The starting design is a 125-residue nanobody directed at an antitoxin Xre/MbcA/ParS-like toxin-binding domain-containing protein from Gammaproteobacteria. All structures here, and all verdicts on whether a substitution helps, harms or maintains binding, are computed rather than measured.

The target sequence, possibly one domain of the protein: MNTVYSNRPVSEEVVAKALINTKKELELSNEVVGNIIGVNASTMSRIVKNGHIKNAKTLEASLLLIRVYRSLYAILGGSHEAMRHWLTSQNKHLHGIPILQLQEMVGLVNVVQYLDAMRGRA

The starting nanobody: QVQLQESGGGLVQPGGSLRLSCAASGFTSRIFAMGWFRQAPGKEREFVAASMSRLGSTNYADSVKGRFTISTDNAKNTVYLQMNSLNSGDTAVYYCAATTKINNNPTKPSDYAYWGQGTQVTVSS

Modelled complex:
Amino acid sequence: MNTVYSNRPVSEEVVAKALINTKKELELSNEVVGNIIGVNASTMSRIVKNGHIKNAKTLEASLLLIRVYRSLYAILGGSHEAMRHWLTSQNKHLHGIPILQLQEMVGLVNVVQYLDAMRGRA
Amino acid sequence: QVQLQESGGGLVQPGGSLRLSCAASGFTSRIFAMGWFRQAPGKEREFVAASMSRLGSTNYADSVKGRFTISTDNAKNTVYLQMNSLNSGDTAVYYCAATTKINNNPTKPSDYAYWGQGTQVTVSS
């Protein structure tokens, strides 16, 4: 999945729509998603309502969370309950609970890299 | 239909104890957290305690720490509130609340989508 790195820009509205879908499908609170993408719960509520993400760092974090969702979807066969269970269970390779780690910048990157490695294994 | 049914409220003397129960039924998604709020006459609804059973964690309002204990029976989708050393400041309607959304620390009423009818606790001298 390399559309984020192409010369063609990804619409901010497309990213917001995908983020909102990720939040809905994983049943995440505004606070949790906000912590992951670096905004408070009020700002996350406005993104859900209005479909706009203006800050570049927020867009980058949003793309990473969307990538986490898509990786989990592929690995776990589309089962949203399995994905929510994975996110809330102790993970020995990540040394913690993934949904809590996602809410820190280093943790977000680590979870993305871990899931990328799982998808890349032959 | 989703329902939360509280029980165990009543009249108690200062220093006494009560145990509240709340049974949940009709949920199609797994419950993530259950909690208790209370509302005294003329006051806003305030957080008392929450259990985030999937995370293995609990949280308490400062005013009840050490006196109240929240616990769960996941097989029955039931949450309990053991209230010890009750005083007149604990007089209120106690509401059970539940959410299916993943939230680290659901301490606000807006964090919960489902609510019980409330049960009255009265601490009288």
């Amino acid at each position: 999945m390399n559309t984020v790195y192409s010369n063609r820009p990804v619409s901010e509205e497309v990213v917001a729509k995908a983020l909102i879908n990720t939040k809905k499908e994983l049943e995440l609170s505004n606070e949790v998603v906000g912590n992951i993408i670096g905004v408070n719960a009020s700002t996350m509520s406005r993104i859900v309502k209005n479909g706009h993400i203006k800050n570049a760092k927020t867009l980058e974090a949003s793309l990473l969370l969307i990538r986490v969702y898509r990786s989990l979807y592929a690995i776990l066969g589309g089962s949203h309950e399995a994905m929510r269970h994975w996110l809330t269970s102790q993970n020995k390779h990540l040394h913690g609970i993934p949904i809590l780690q996602l809410q820190e910048m280093v943790g977000l990157v680590n979870v993305v890299q871990y899931l990328d490695a799982m998808r890349g294994r032959a | 239909q989703v329902q939360l049914q509280e029980s165990g409220g009543g009249l108690v003397q200062p220093g006494g104890s009560l145990r509240l129960s709340c049974a949940a039924s009709g949920f199609t998604s797994r419950i993530f957290a259950m909690g208790w709020f209370r509302q005294a006459p003329g006051k806003e609804r305030e957080f008392v305690a929450a259990s985030m059973s999937r995370l293995g964690s609990t949280n308490y309002a400062d005013s009840v720490k050490g006196r109240f204990t929240i616990s769960t029976d996941n097989a029955k989708n039931t949450v309990y509130l053991q209230m010890n050393s009750l005083n007149s400041g604990d007089t209120a309607v106690y509401y059970c609340a539940a959410t299916t959304k993943i939230n680290n620390n659901p301490t606000k009423p807006s964090d919960y989508a489902y609510w019980g009818q409330g049960t009255q606790v009265t601490v009288s001298s």

Numbering runs sequentially along each chain and follows no antibody scheme. In the binder's CDR3 loop, Ile102 pairs its backbone with target Glu27 and Ser29 while resting against Leu28, Arg84, Thr88 and Ile99. Binder Thr100 and Lys101 meet target Glu27, binder Asn103 lies against target Ser29, and binder Asn104 hydrogen-bonds to target Gln103. From CDR2, Arg54 forms a salt bridge with target Glu81, and Leu55 covers target Thr88 and Ile97. Each round alters the best design so far, called the working design.

What happens when Gly56Arg and Lys101Thr are made together?

Predicted affinity increases, and both enter the working design. Binder Lys101 touches target Glu27 but sits near the like charge of Lys23, whereas the neutral threonine leans on target Ser29. Position 56 has no stable contact either way. Binder Arg54 trades its proximity to target Arg84 for a hydrogen bond to His85, and binder Ile102 loses touch with target Ile99. Less charge repulsion may explain the gain, though neither substitution is tested alone.

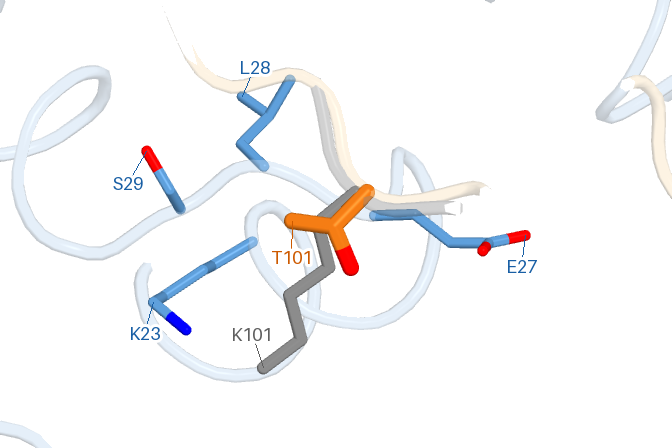
Lys101Thr, with the old side chain in gray, the new in orange, and target Lys23, Glu27, Leu28 and Ser29 in blue. Only one of the repeated predictions is pictured each time, with dashes for its possible hydrogen bonds; only those that persist from model to model count as bonds in the text.

How does Ile102Val fare in CDR3?

Predicted binding is reduced, so isoleucine stays. Valine, one carbon smaller, preserves the backbone pairing and the contacts with target Leu28 and Thr88, but no longer reaches Arg84. Binder Thr100 also loses a backbone hydrogen bond to that arginine. The longer side chain probably helps seat the loop there.

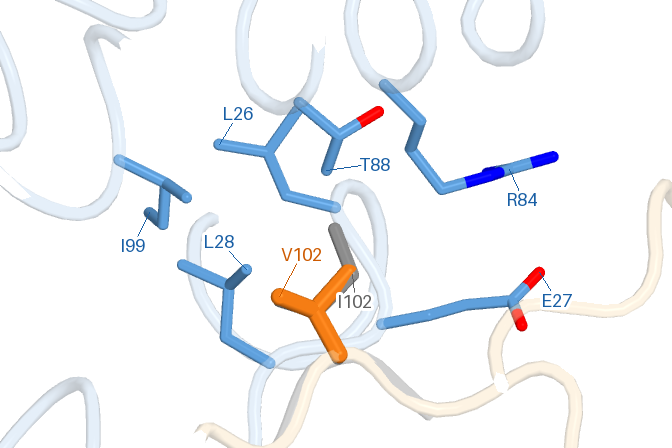
Ile102Val among target Glu27, Leu28, Arg84 and Thr88.

What comes of combining Leu55Phe with Thr101Asn?

The pair is predicted to be severely damaging and is dropped. In the working design, Leu55 lies against target Ile97 and Leu100, and Thr101 against target Ser29. The variant cannot be placed reliably, so its contacts are unknown. Both replacements are larger and might crowd the site, but their effects cannot be separated.

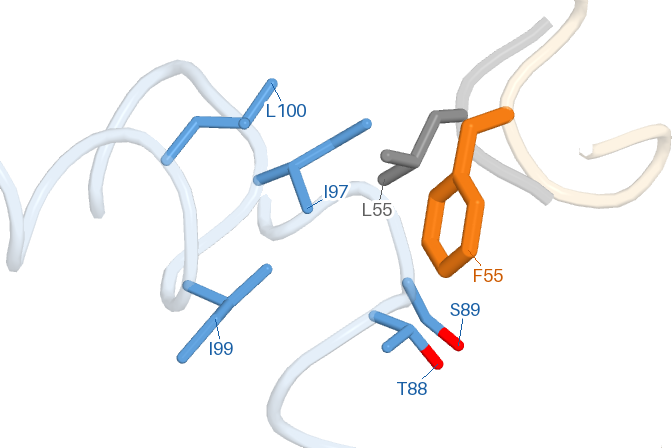
Leu55Phe laid onto the earlier design's pose, near target Thr88, Ile97 and Leu100.

What does lengthening an amide side chain with Asn104Gln do?

Predicted binding is essentially unchanged, and the working design keeps asparagine. Glutamine retains the hydrogen bond to target Gln103 and also reaches Leu100. That added contact brings no evident benefit, perhaps because a more flexible side chain costs more to hold still.

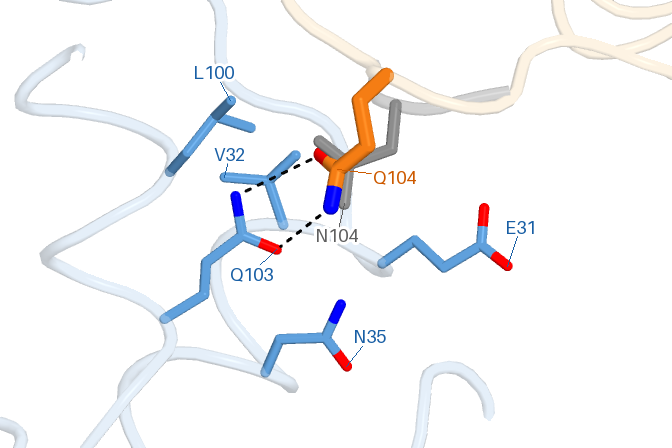
Asn104Gln beside target Val32, Leu100 and Gln103.

How does the design respond to Met52Ile with Asn104Thr?

The modelled interface improves, and both are carried forward. Binder Thr104 still hydrogen-bonds to target Gln103 and now nestles against Val32 and Leu100. With a hydroxyl and a methyl close to its backbone, threonine seems well suited to this partly polar, partly hydrophobic patch. Elsewhere, binder Thr100 loses its hydrogen bond to target Glu27. Position 52 makes no lasting contact before or after, but may contribute indirectly.

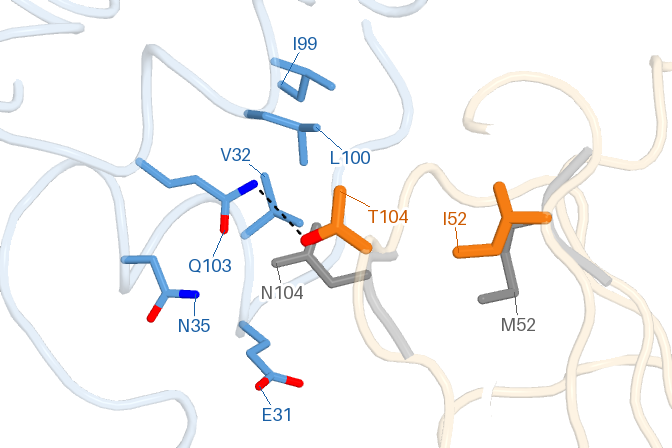
Asn104Thr and Met52Ile, with target Val32, Leu100 and Gln103.

What is the effect of Ser53Pro in CDR2?

It is predicted to be advantageous and joins the working design. Neither serine nor proline consistently touches the target, so contacts do not explain the result. Proline restricts the backbone and might steady the loop that presents binder Arg54 and Leu55.

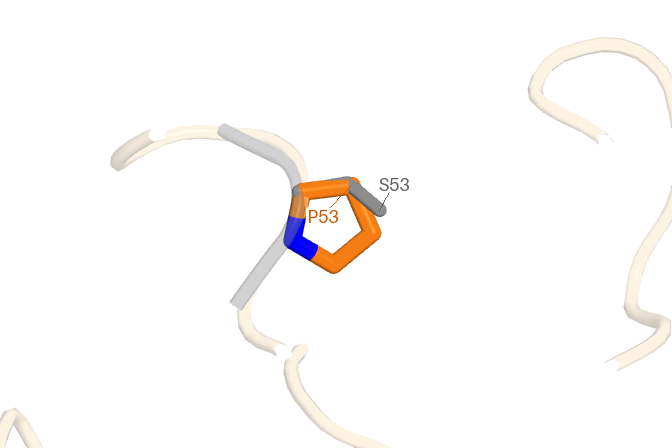
Ser53Pro, with no target residue close enough to draw.

Where do Phe32Lys and Asn103Gly lead?

Predicted affinity decreases sharply, and neither is kept. Before the change, Phe32 in CDR1 rests on target Thr88, and binder Asn103 on target Ser29. Afterward, no dependable binding arrangement emerges. Exchanging an aromatic ring for a charge could be responsible, as could loosening CDR3 with glycine.

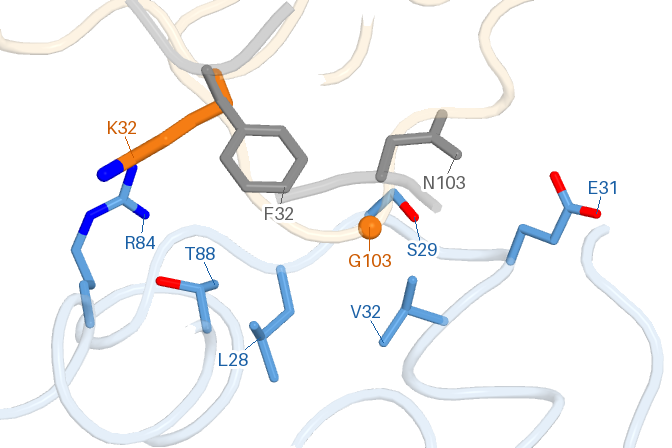
Asn103Gly and Phe32Lys superimposed on the earlier design's pose, with target Ser29, Glu31, Arg84 and Thr88.

What about an aromatic side chain in CDR3, through Thr104Tyr?

The modelled interface deteriorates greatly, and threonine stays. Tyrosine touches target Gln103 but forfeits the hydrogen bond to it, along with the contacts to Val32 and Leu100. Farther away, binder Phe32 leaves target Thr88, and binder Arg54 loses its hydrogen bond to the backbone of target His85. The ring is probably too bulky for this patch and shifts the other loops.

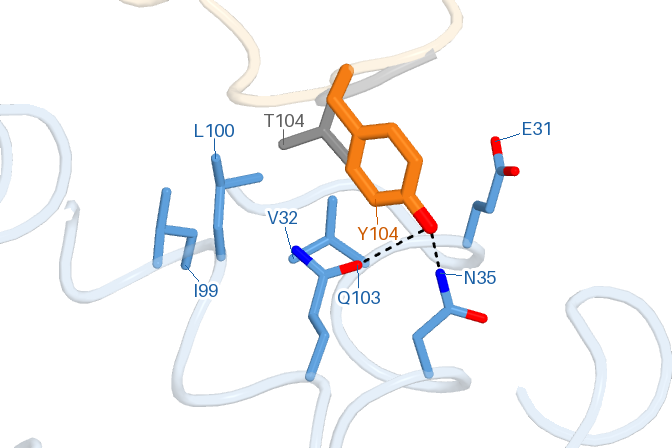
Thr104Tyr next to target Val32, Leu100 and Gln103.

How does Pro109Leu, farther along CDR3, turn out?

It is predicted to be tolerated, with no clear gain, and is not adopted. Neither residue engages the target steadily, which may be why the swap matters little. A salt bridge appears between binder Arg30 and target Glu27 without bringing any apparent advantage.

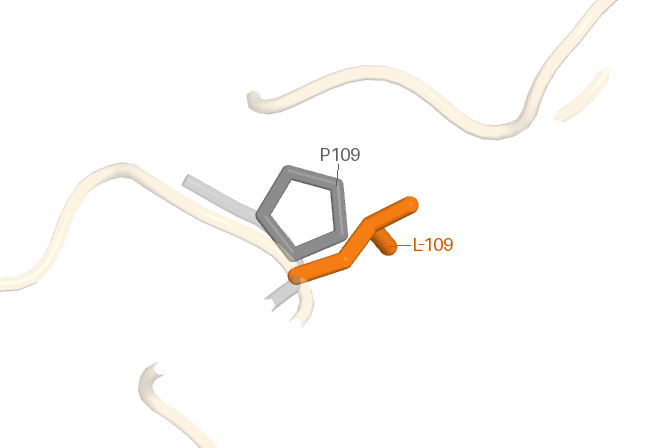
Pro109Leu, with no target residue within drawing range.

What follows from Leu55Val in CDR2?

Predicted affinity decreases, so leucine is retained. In the working design it spans target Thr88 and Ile97, while the shorter valine reaches only Ile97. A new hydrogen bond from binder Asn105 to target Glu31 apparently fails to make up for the lost coverage.

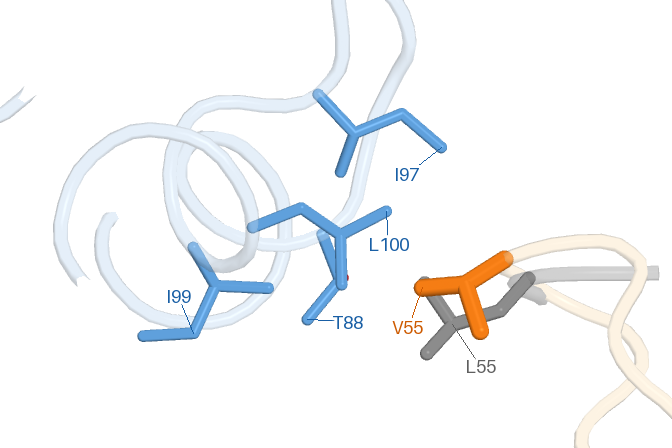
Leu55Val near target Thr88, Ile97, Ile99 and Leu100.

How does a round with Arg30Pro and Phe32Arg go?

Predicted binding is reduced, and both are discarded. Binder Arg30 only grazes target Arg84, and proline has no regular contact. At position 32, the ring on target Thr88 gives way to an arginine against target Arg84, bringing positive charges together. Binder Thr100 also loses its backbone hydrogen bond to that target residue. Repulsion and lost packing are plausible causes, although the proline may contribute.

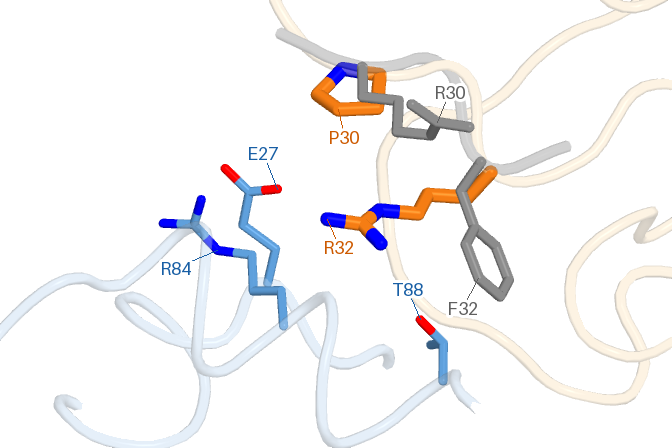
Phe32Arg and Arg30Pro, with target Glu27, Arg84 and Thr88.

What does the charge reversal Arg30Glu bring?

It leaves predicted binding about the same, and arginine remains. The faint contact with target Arg84 disappears, and glutamate finds no steady partner. Binder Arg54 loses its hydrogen bond to the backbone of target His85 at little apparent cost. Position 30 seems too peripheral for its charge to matter much.

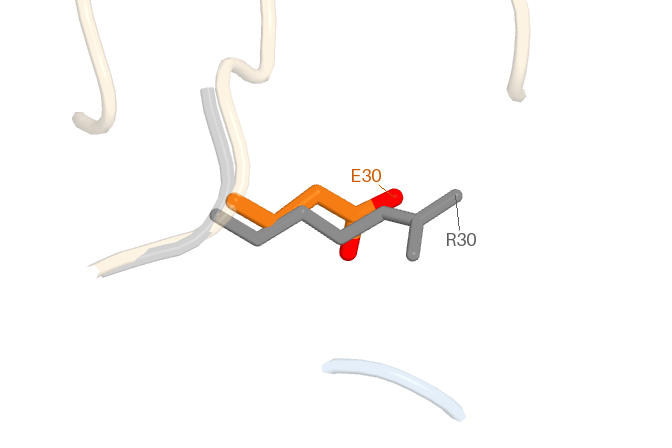
Arg30Glu, with no target residue near enough to show.

And what if Phe32Tyr adds a hydroxyl to the CDR1 ring?

This is predicted to be highly damaging, so phenylalanine stays. Tyrosine merely brushes target Thr88, where phenylalanine sits snugly. Binder Thr104 also loses its contact with target Leu100 and its hydrogen bond to Gln103. Since this substitution comes alone, it suggests that even a little extra length and polarity here can unsettle another loop.

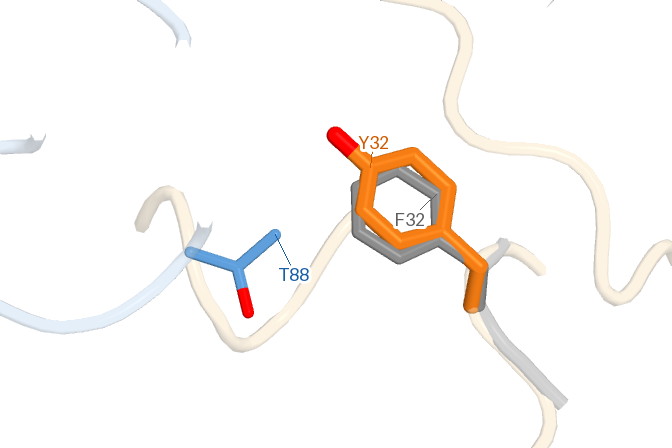
Phe32Tyr beside target Thr88.

What results from pairing Phe32Pro with Asn103Thr?

Predicted affinity decreases steeply, and the pair is set aside. Proline gives up the contact with target Thr88, while position 103 exchanges packing against target Ser29 for a hydrogen bond to Glu31. Binder Thr101 gains contact with target Glu27, and binder Thr104 a backbone hydrogen bond to target Glu31. Binder Arg54 leaves target His85 and Ser89 for a salt bridge with Glu81. These new contacts probably reflect a less favorable seating, which either substitution could cause.

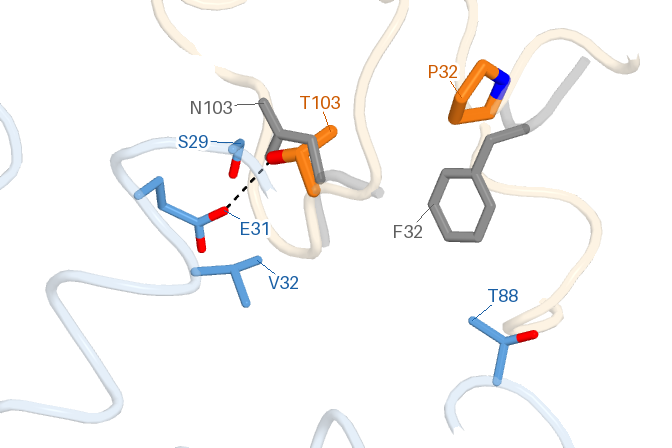
Asn103Thr and Phe32Pro, with target Ser29, Glu31, Val32 and Thr88.

How do Thr101Ser and Asn103Pro behave together?

Predicted binding is greatly reduced, and the working design stands. Its Thr101 contacts target Leu28 and Ser29, and its Asn103 also meets Ser29, but the variant's position on the target is too uncertain to interpret. Serine removes a methyl group, and proline constrains the backbone and removes its amide hydrogen. Either might disturb the backbone pairing of binder Ile102 between them.

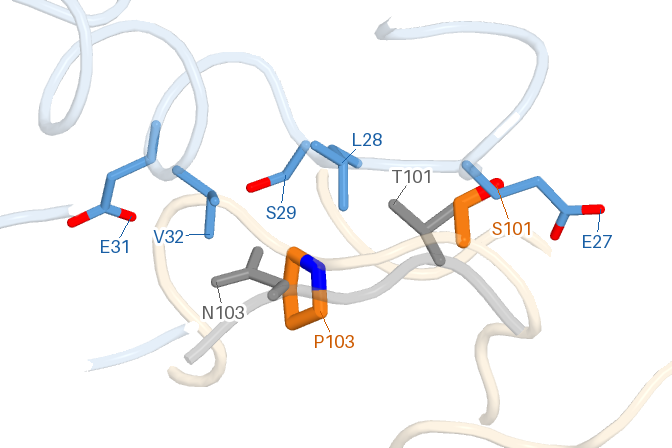
Thr101Ser and Asn103Pro overlaid on the earlier design's pose, near target Glu27, Leu28 and Ser29.

Which design comes out best overall?

It carries Met52Ile, Ser53Pro, Gly56Arg, Lys101Thr and Asn104Thr. Its predicted binding is much improved over the start, and its interface is modelled with confidence.

Its sequence: QVQLQESGGGLVQPGGSLRLSCAASGFTSRIFAMGWFRQAPGKEREFVAASIPRLRSTNYADSVKGRFTISTDNAKNTVYLQMNSLNSGDTAVYYCAATTTINTNPTKPSDYAYWGQGTQVTVSS

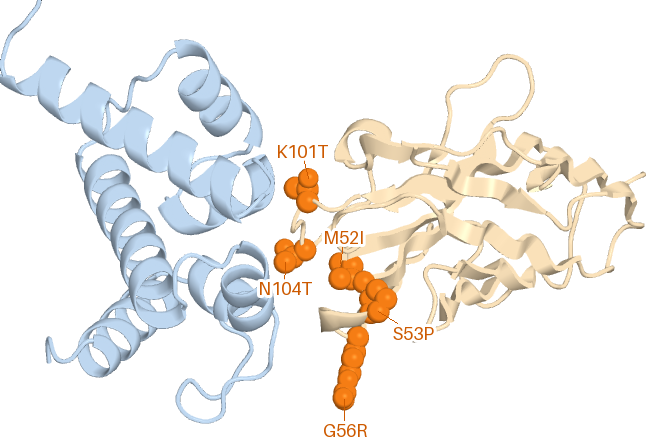
The whole final complex, with the target pale blue, the binder pale orange and side chains that differ from the start as orange spheres.

What does this target want from a binder?

The predictions favor a CDR3 that pairs its backbone with target Glu27 and Ser29, with isoleucine at 102 reaching target Leu28 and Arg84. Around it, binder Thr100 hydrogen-bonds to target Glu27 and Arg84, while the binder's neutral Thr101 and Asn103 meet target Ser29. Position 104 appears to suit a compact residue such as threonine, able to hydrogen-bond to target Gln103 while touching Val32 and Leu100.

In the other loops, they favor phenylalanine at 32 against target Thr88, leucine at 55 across target Thr88 and Ile97, and proline at 53. Binder Arg54, never varied, supplies hydrogen bonds to target His85, Thr88 and Ser89, while binder positions 30 and 109 show some freedom.

The predictions argue against shortening binder residue 55 or 102 to valine, and against tyrosine at 32 or 104. Less certainly, since the evidence comes from paired substitutions, they discourage replacing binder Asn103 or placing positive charge beside target Lys23 or Arg84.